Researcher: Which surface does this nanobody cover on its target, a bacterial GIY-YIG nuclease family protein?

The target sequence is MALKSEVILLTHRLKKSENLTKSEQFQTYQLYIKISHDLFLTIGQLGQFCFPAGLYIYTGSAKRSMDKRLTRHLAPNKKLRWHIDYLLNNPCAKIIDIKKYKATECQVNAGTNGRIIVPGFGASDCRAGCGSHLKYCSLQQEC

The starting nanobody is DVQLVESGGGLVQPGGSLRLSCAASESSSSNFIMAWYRQGPGEQRELVAVIMRSGDTIYADSVKGRFTISRDNAKNMVYLLMSNLRPEDTAVYYCNRGVNGPWGQGTQVTVSS

Predicted starting complex, target first:
Amino acid sequence: MALKSEVILLTHRLKKSENLTKSEQFQTYQLYIKISHDLFLTIGQLGQFCFPAGLYIYTGSAKRSMDKRLTRHLAPNKKLRWHIDYLLNNPCAKIIDIKKYKATECQVNAGTNGRIIVPGFGASDCRAGCGSHLKYCSLQQEC
Amino acid sequence: DVQLVESGGGLVQPGGSLRLSCAASESSSSNFIMAWYRQGPGEQRELVAVIMRSGDTIYADSVKGRFTISRDNAKNMVYLLMSNLRPEDTAVYYCNRGVNGPWGQGTQVTVSS
């Protein structure tokens, strides 16, 4: 009787610890990107766009390794694979901050204020109707 | 404006230690993300370590457990403490806030037995 009770209590503590660990895993990140001058860029197959100077917030996700994903965004001389690569390849676009989130990419992006400059940017998997996972804030900060 | 000057490099034996410094010009006021990069002989430049505005850090797999990035915002300094150095750590080391430059002169680290 006492042994069974102690096993049940320990099982509940283990389940709580496991759940807390899972809920603390980051799956989503945001890159805060300052563009110092108006730019005209080709973004993969999306076409050509004018990027006004200001703050841009890119929302992405990392399913296998957050650190490896962020390391890639900060790496020089990478092949242009994702929409974000075309932006970060320009020296006038600098990552000034990175934030990590437990919520999904679409949830975080939907909660991010800003205007859409490039429809479809990083949004091929978006089910929330975001239109873009890159949000623009003017130098006067609307976000 | 913001000039980043690297220092602290030198010749060191395998297993030794060095501390690199990155000094920012006075006009910069921000606690921006900062990173160390390196370029070895005949190699492309690669990311070594990152310190975020939050204080969170990221390291390349090749240096995890041996290198430590830190910052002192009051002095506008970022540091790279390198321990247990190996010949493959031989490179010019650069600090930067961008992906593709502009790059300073860097500081040479040579690990030779």

Modeller: It covers a strand running from target A93 to K100, the helical residues D67, L70, T71 and L74 beside it, and the nearby P76 and N89. The binder's CDR1 lies against the strand, its framework meets T71, L74 and P76, and CDR2 and CDR3 reach both strand and helix. Numbering is sequential along each chain, with no antibody scheme. All structures and binding effects here are model predictions, not experimental findings.

Researcher: In CDR1, binder I33 rests against target L74, I95, I96 and I98, and its backbone hydrogen-bonds to that of I96. What does I33W do?

Modeller: Predicted affinity decreases sharply, and the mutant has no reliable docked position. Tryptophan is probably too bulky to fit among these aliphatic side chains while the backbones stay paired.

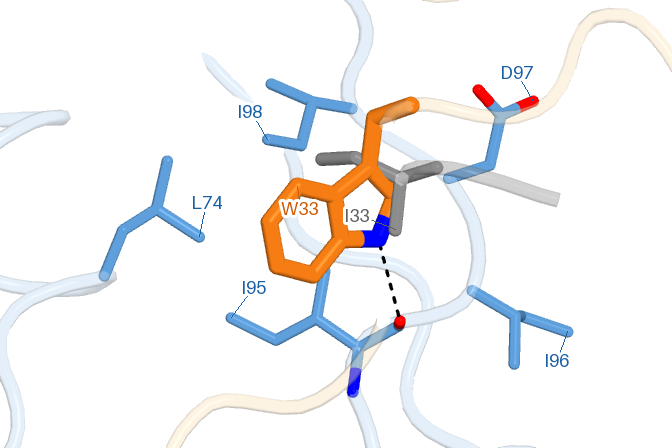
I33W beside target L74 and I95 to I98, with the old side chain gray, the new one orange and target residues blue. The close-ups each come from a single predicted structure, whose polar contacts are dashed; some don't hold up in repeat predictions, and the text doesn't count them.

Researcher: Binder D56, in CDR2, only grazes target K100. How does D56F compare with the starting design?

Modeller: It is a poorer predicted binder. The ring lies against K100, but binder N100 loses its hydrogen bond to the backbone of target N89. An acid may suit the lysine's neighbourhood better than a hydrophobic ring.

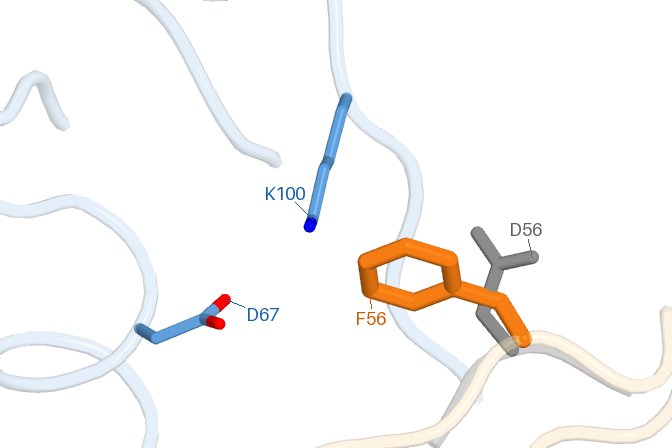
D56F with target D67 and K100.

Researcher: What about I33S, which puts a small polar residue against that hydrophobic group around target I96?

Modeller: Predicted affinity falls steeply, again without a trustworthy pose. Serine presumably leaves the hydrophobic space unfilled, so both size and character seem to matter here.

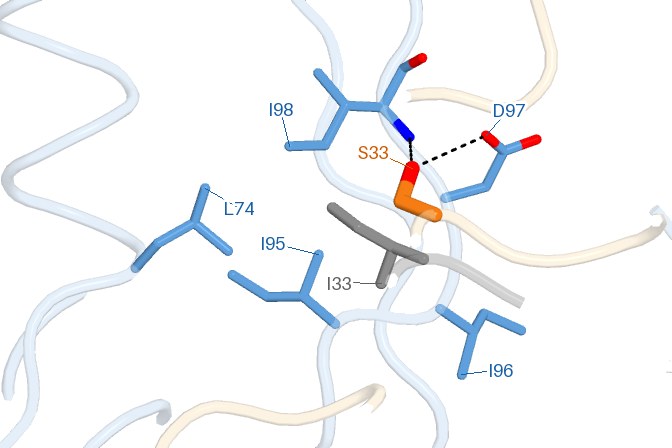
I33S with target L74 and I95 to I98.

Researcher: In CDR3, binder R97 brushes target K94 and I95. What happens with R97D?

Modeller: Predicted affinity decreases. The aspartate forms a salt bridge with K94, and binder I33 now touches target D97. However, I33 loses its contact with I95 and its backbone bond to I96, while binder L47 leaves target L74. The charge pair apparently does not repay the disturbed strand pairing.

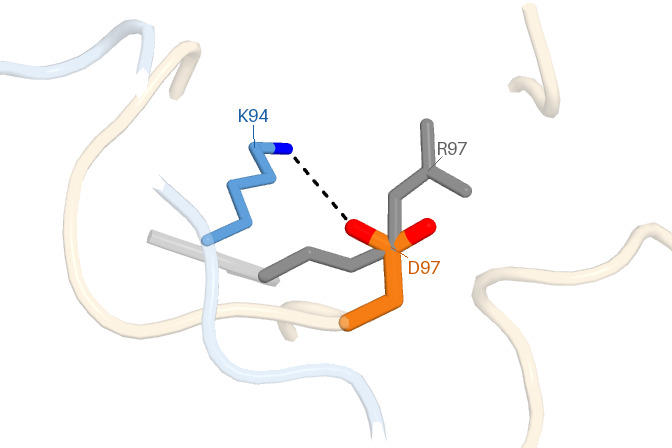
R97D with target K94.

Researcher: Binder F32, in CDR1, sits against target I96. How does F32L fare?

Modeller: This mutant is a better predicted binder and becomes the working design. Leucine touches the same I96, so the contacts alone do not explain the gain. A smaller aliphatic side chain may settle more easily against the isoleucine.

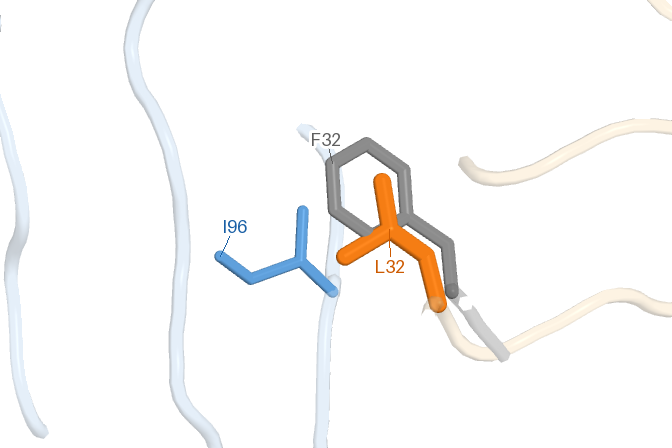
F32L with target I96.

Researcher: Binder G101, in CDR3, hydrogen-bonds through its backbone to target K94. What does G101E do to the working design?

Modeller: It makes a much poorer predicted binder. The glutamate lies along K94 and forms a salt bridge, but the backbone bond is gone. Binder V99 now reaches target P76, and binder N100 reaches P91 and the backbone of A93. This suggests a rearranged loop, perhaps because the original shape needs glycine.

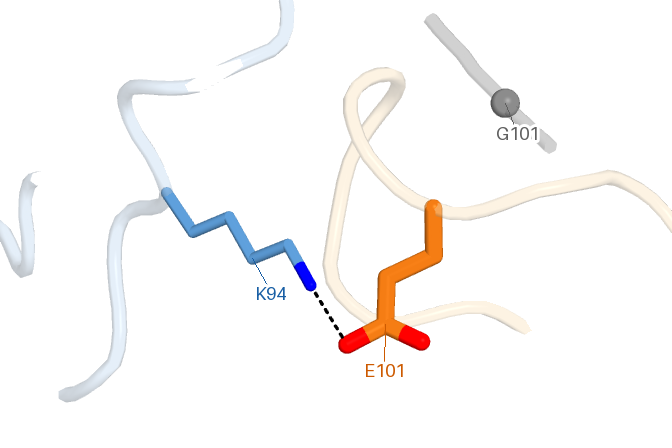
G101E with target K94, the old binder laid onto the new pose.

Researcher: Binder V99, also in CDR3, touches target L74. And if it is lengthened, with V99I?

Modeller: Predicted affinity is essentially unchanged, so the working design keeps valine. Isoleucine reaches A75 and L88 as well as L74. There seems to be room for the extra carbon, but no clear reward.

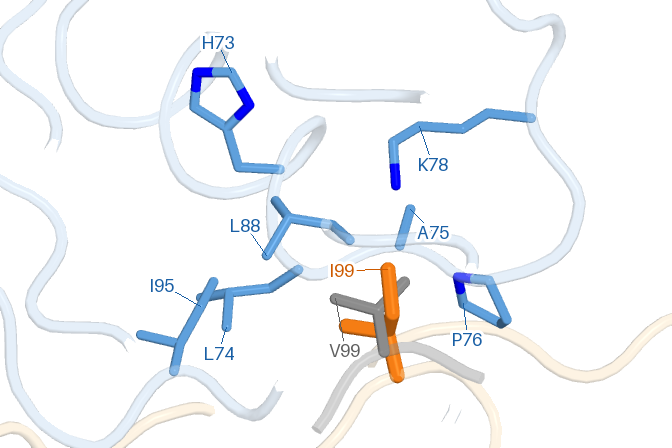
V99I among target residues including L74, A75 and L88.

Researcher: In the working design, binder D56 forms a salt bridge with target K100. What comes of D56Y?

Modeller: Predicted affinity decreases. Tyrosine instead lies against target D67 and hydrogen-bonds to it, and binder M52 loses touch with K100. The new bond is probably a poor trade for those contacts with the lysine.

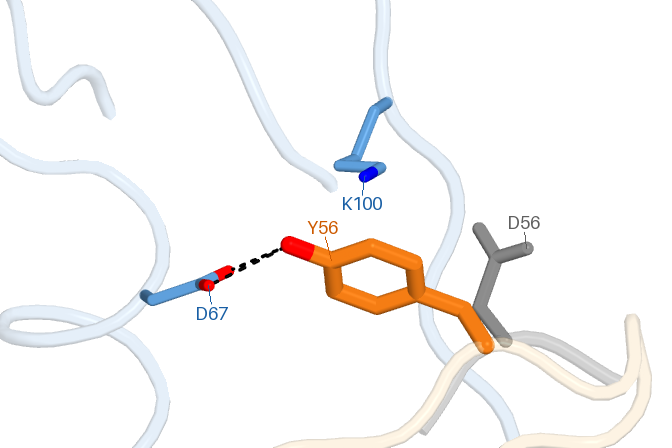
D56Y with target D67 and K100.

Researcher: Binder R53, in CDR2, leans on target D97. How does R53I compare?

Modeller: It is about as good a predicted binder, and is not carried forward. Isoleucine still touches D97, so a positive charge appears dispensable here. Binder M52 and D56 both lose their contacts with target K100, and the contacts do not show why that costs so little.

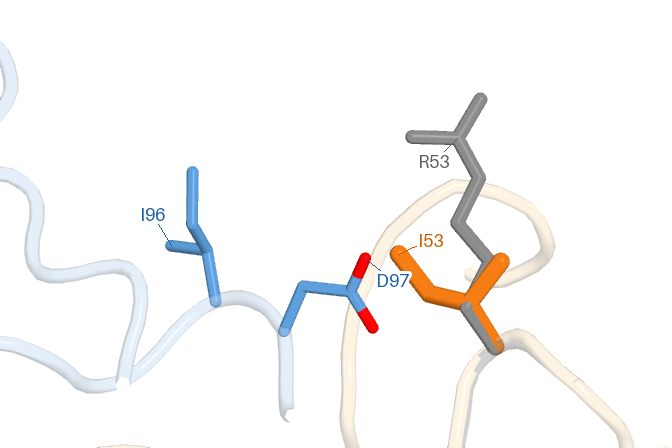
R53I with target I96 and D97, the old binder laid onto the new pose.

Researcher: Binder S29, in CDR1, has no consistent contact with the target. What is the result of S29D?

Modeller: Predicted affinity increases, and the working design now carries F32L and S29D. The aspartate makes no lasting contact either, so any explanation is tentative. It might influence the loop's shape or offer long-range attraction to the target's lysines.

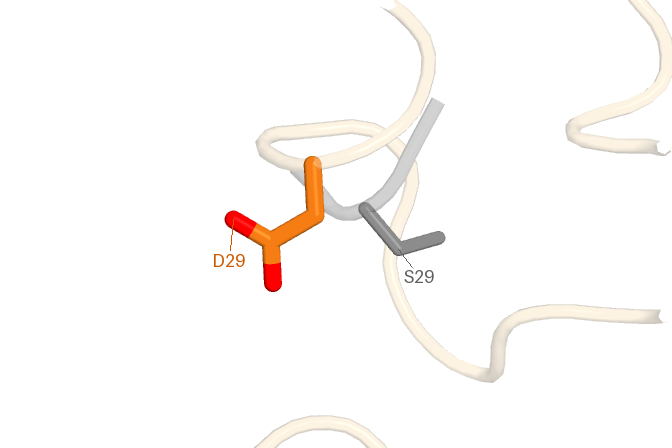
S29D, with no target residue near enough to be drawn.

Researcher: Binder V50, in CDR2, rests on target L74. What does V50E give?

Modeller: A far poorer predicted binder, with no dependable pose. The likely problem is a charge pressed against a leucine, where it would shed water without finding a partner.

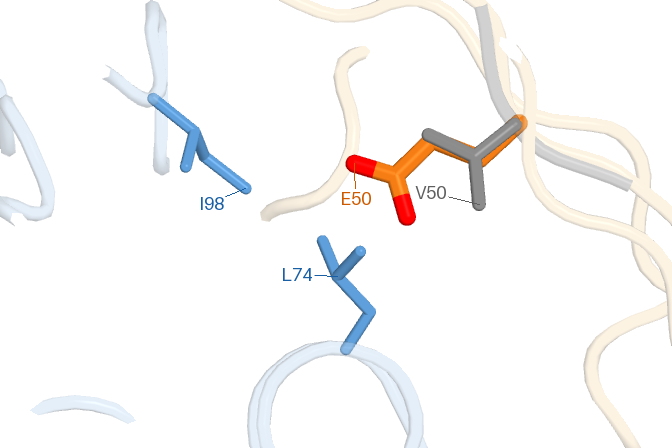
V50E with target L74 and I98, the mutant laid onto the earlier design's pose.

Researcher: Back at binder R53, which contacts target D97, what about R53Y?

Modeller: Predicted affinity decreases. Tyrosine has no stable target contact, and the salt bridge from binder D56 to target K100 disappears. Binder N100 also gives up hydrogen bonds to target N89 and the N77 backbone, gaining one to the L88 backbone. Arginine and isoleucine both stay against D97, so the ring's failure to do so may be the difference.

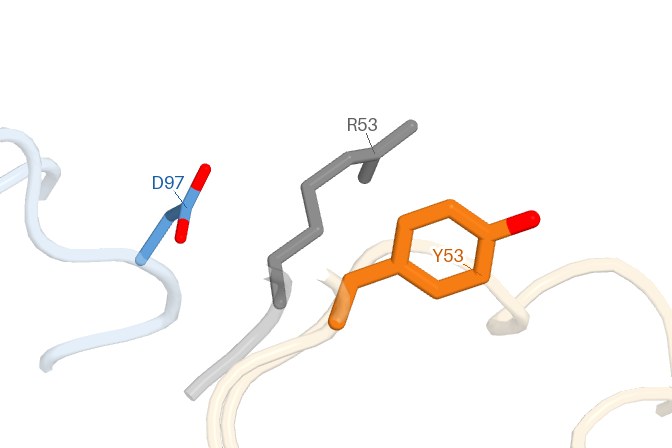
R53Y with target D97.

Researcher: In CDR3, binder N100 sits against target N89 and hydrogen-bonds to it, and to the backbones of N77 and N89. How does N100W do?

Modeller: The mutant is a much poorer predicted binder. Tryptophan spreads over N89, N90 and P91 and bonds to the backbones of L88 and N90. Binder I33 picks up target L74, binder Q44 and R45 engage N77, and R45 leaves P76. I infer that the large ring shifts the binder and cannot replace the compact amide's hydrogen bonds.

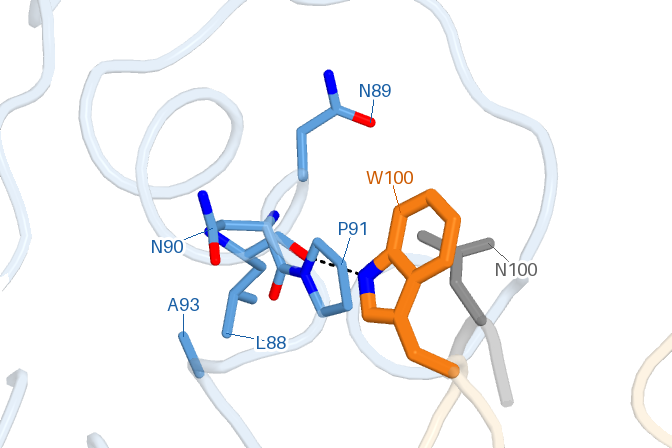
N100W with target L88, N89, N90, P91 and A93, the old binder laid onto the new pose.

Researcher: Binder P102, in CDR3, makes only glancing contact with target P91 and K94. What follows from P102S?

Modeller: Predicted affinity decreases. Serine just skims K94, and binder G101 loses its backbone bond to that lysine. Binder N100 swaps its bond to the target N77 backbone for one to L88, while binder I33 gains L74. Proline's rigidity may be what holds the neighbouring residues in place.

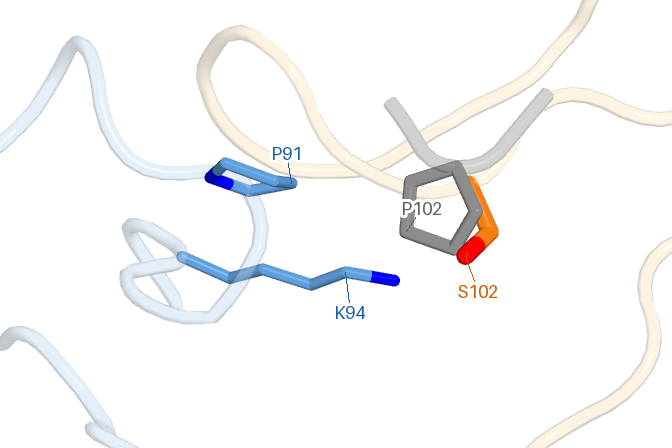
P102S with target P91 and K94.

Researcher: Take binder G101 again, with its backbone bond to target K94. What does the uncharged G101Q do?

Modeller: It brings a large decrease in predicted affinity. Glutamine hardly reaches P91 and K94, and the backbone bond is lost. Binder N100 also lets go of target N77, though binder I33 gains L74. Since glutamate fares similarly, losing glycine probably matters more than charge.

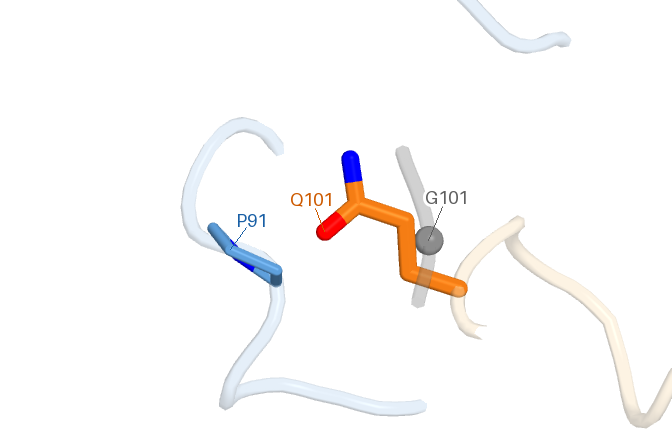
G101Q with target P91.

Researcher: And D56T, putting a small neutral residue where the binder has its salt bridge to target K100?

Modeller: That is a far poorer predicted binder. Threonine only brushes K100, and binder N100 loses its bond to the target N77 backbone. Every replacement tried here removes the acid and does worse, which suggests the charge helps. Yet R53I loses the same bridge at little cost, so the bridge alone does not explain so large a drop.

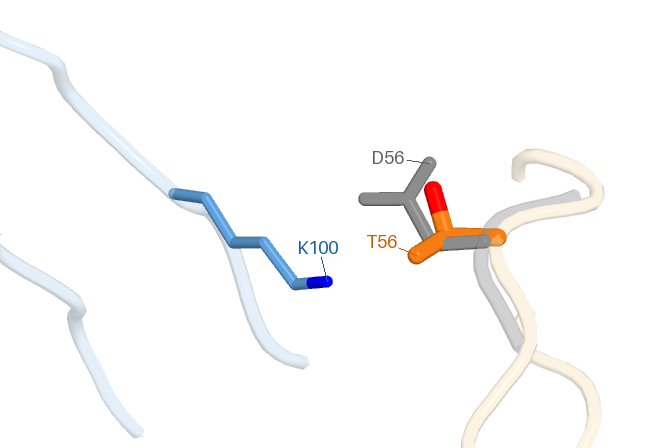
D56T with target K100, the old binder laid onto the new pose.

Researcher: What about P102G, at the binder proline that lightly touches target P91 and K94?

Modeller: Predicted affinity goes down. Glycine keeps only a faint contact with K94, and binder N100 loses a hydrogen bond to target N89. As with serine, a more flexible loop seems to position N100 less well.

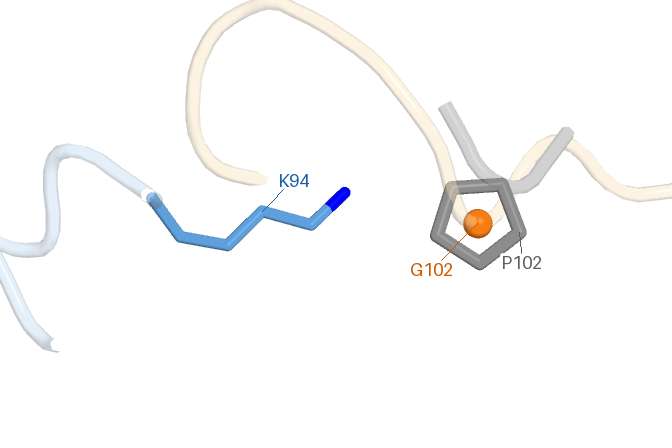
P102G with target K94, the old binder laid onto the new pose.

Researcher: In the working design, binder I33 lies along target I95, I96, D97 and I98, with its backbone bonded to I96. How does I33L compare?

Modeller: It is a better predicted binder and becomes the working design. Leucine keeps all those contacts. Binder R53 adds a backbone hydrogen bond to target D97, and binder R97 pairs backbone to backbone with target I95, although binder N100 loses its bond to N77. Unlike tryptophan or serine, leucine preserves the size and hydrophobicity, and its different branching may let the binder sit closer along the strand.

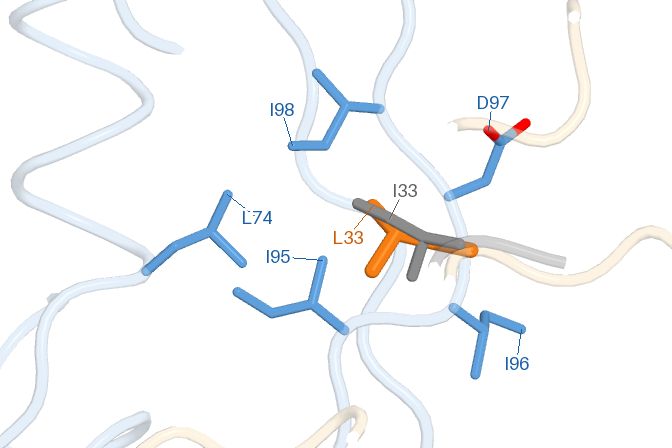
I33L with target L74 and I95 to I98.

Researcher: Which design comes out best overall?

Modeller: The one carrying S29D, F32L and I33L. It is a far better predicted binder than the starting nanobody, and its modelled interface is a confident one.

Its sequence is DVQLVESGGGLVQPGGSLRLSCAASESSDSNLLMAWYRQGPGEQRELVAVIMRSGDTIYADSVKGRFTISRDNAKNMVYLLMSNLRPEDTAVYYCNRGVNGPWGQGTQVTVSS

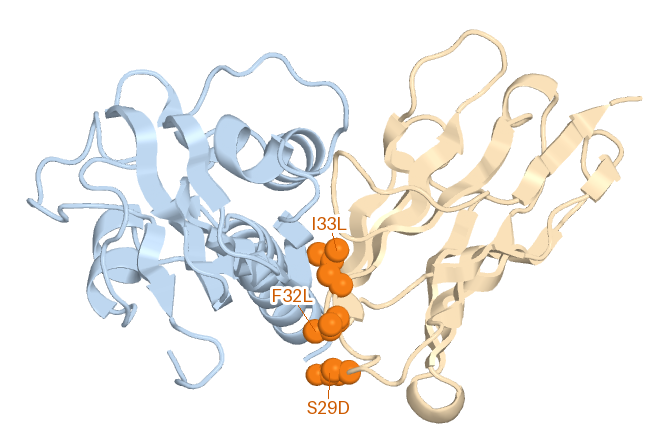
The whole final complex, with the target pale blue, the binder pale orange and the side chains that differ from the start as orange spheres.

Researcher: So what does this target want from a binder?

Modeller: The predictions favor backbone hydrogen bonds along the target strand, from binder L33 to I96, R97 to I95, R53 to D97 and G101 to K94. Medium-sized aliphatic side chains suit this strand, with leucine preferred at binder positions 32 and 33. Target L74 calls for hydrophobic cover, supplied by binder L47, V50 and V99, with isoleucine tolerated at 99. Binder Y37 and R45 against target P76, M52 against I98 and K100, and I58 against D67 and L70 complete the interface, though their preferences are untested.

Around that core, the predictions favor aspartate at binder 56 facing target K100, arginine or isoleucine at 53, and aspartate at 29 despite its lack of contact. In CDR3 they favor keeping N100 against target N89, followed by glycine and proline. They disfavor aromatic rings at 33, 53, 56 and 100, serine at 33, a charge at 50, and salt bridges to target K94 that come at the expense of backbone hydrogen bonds.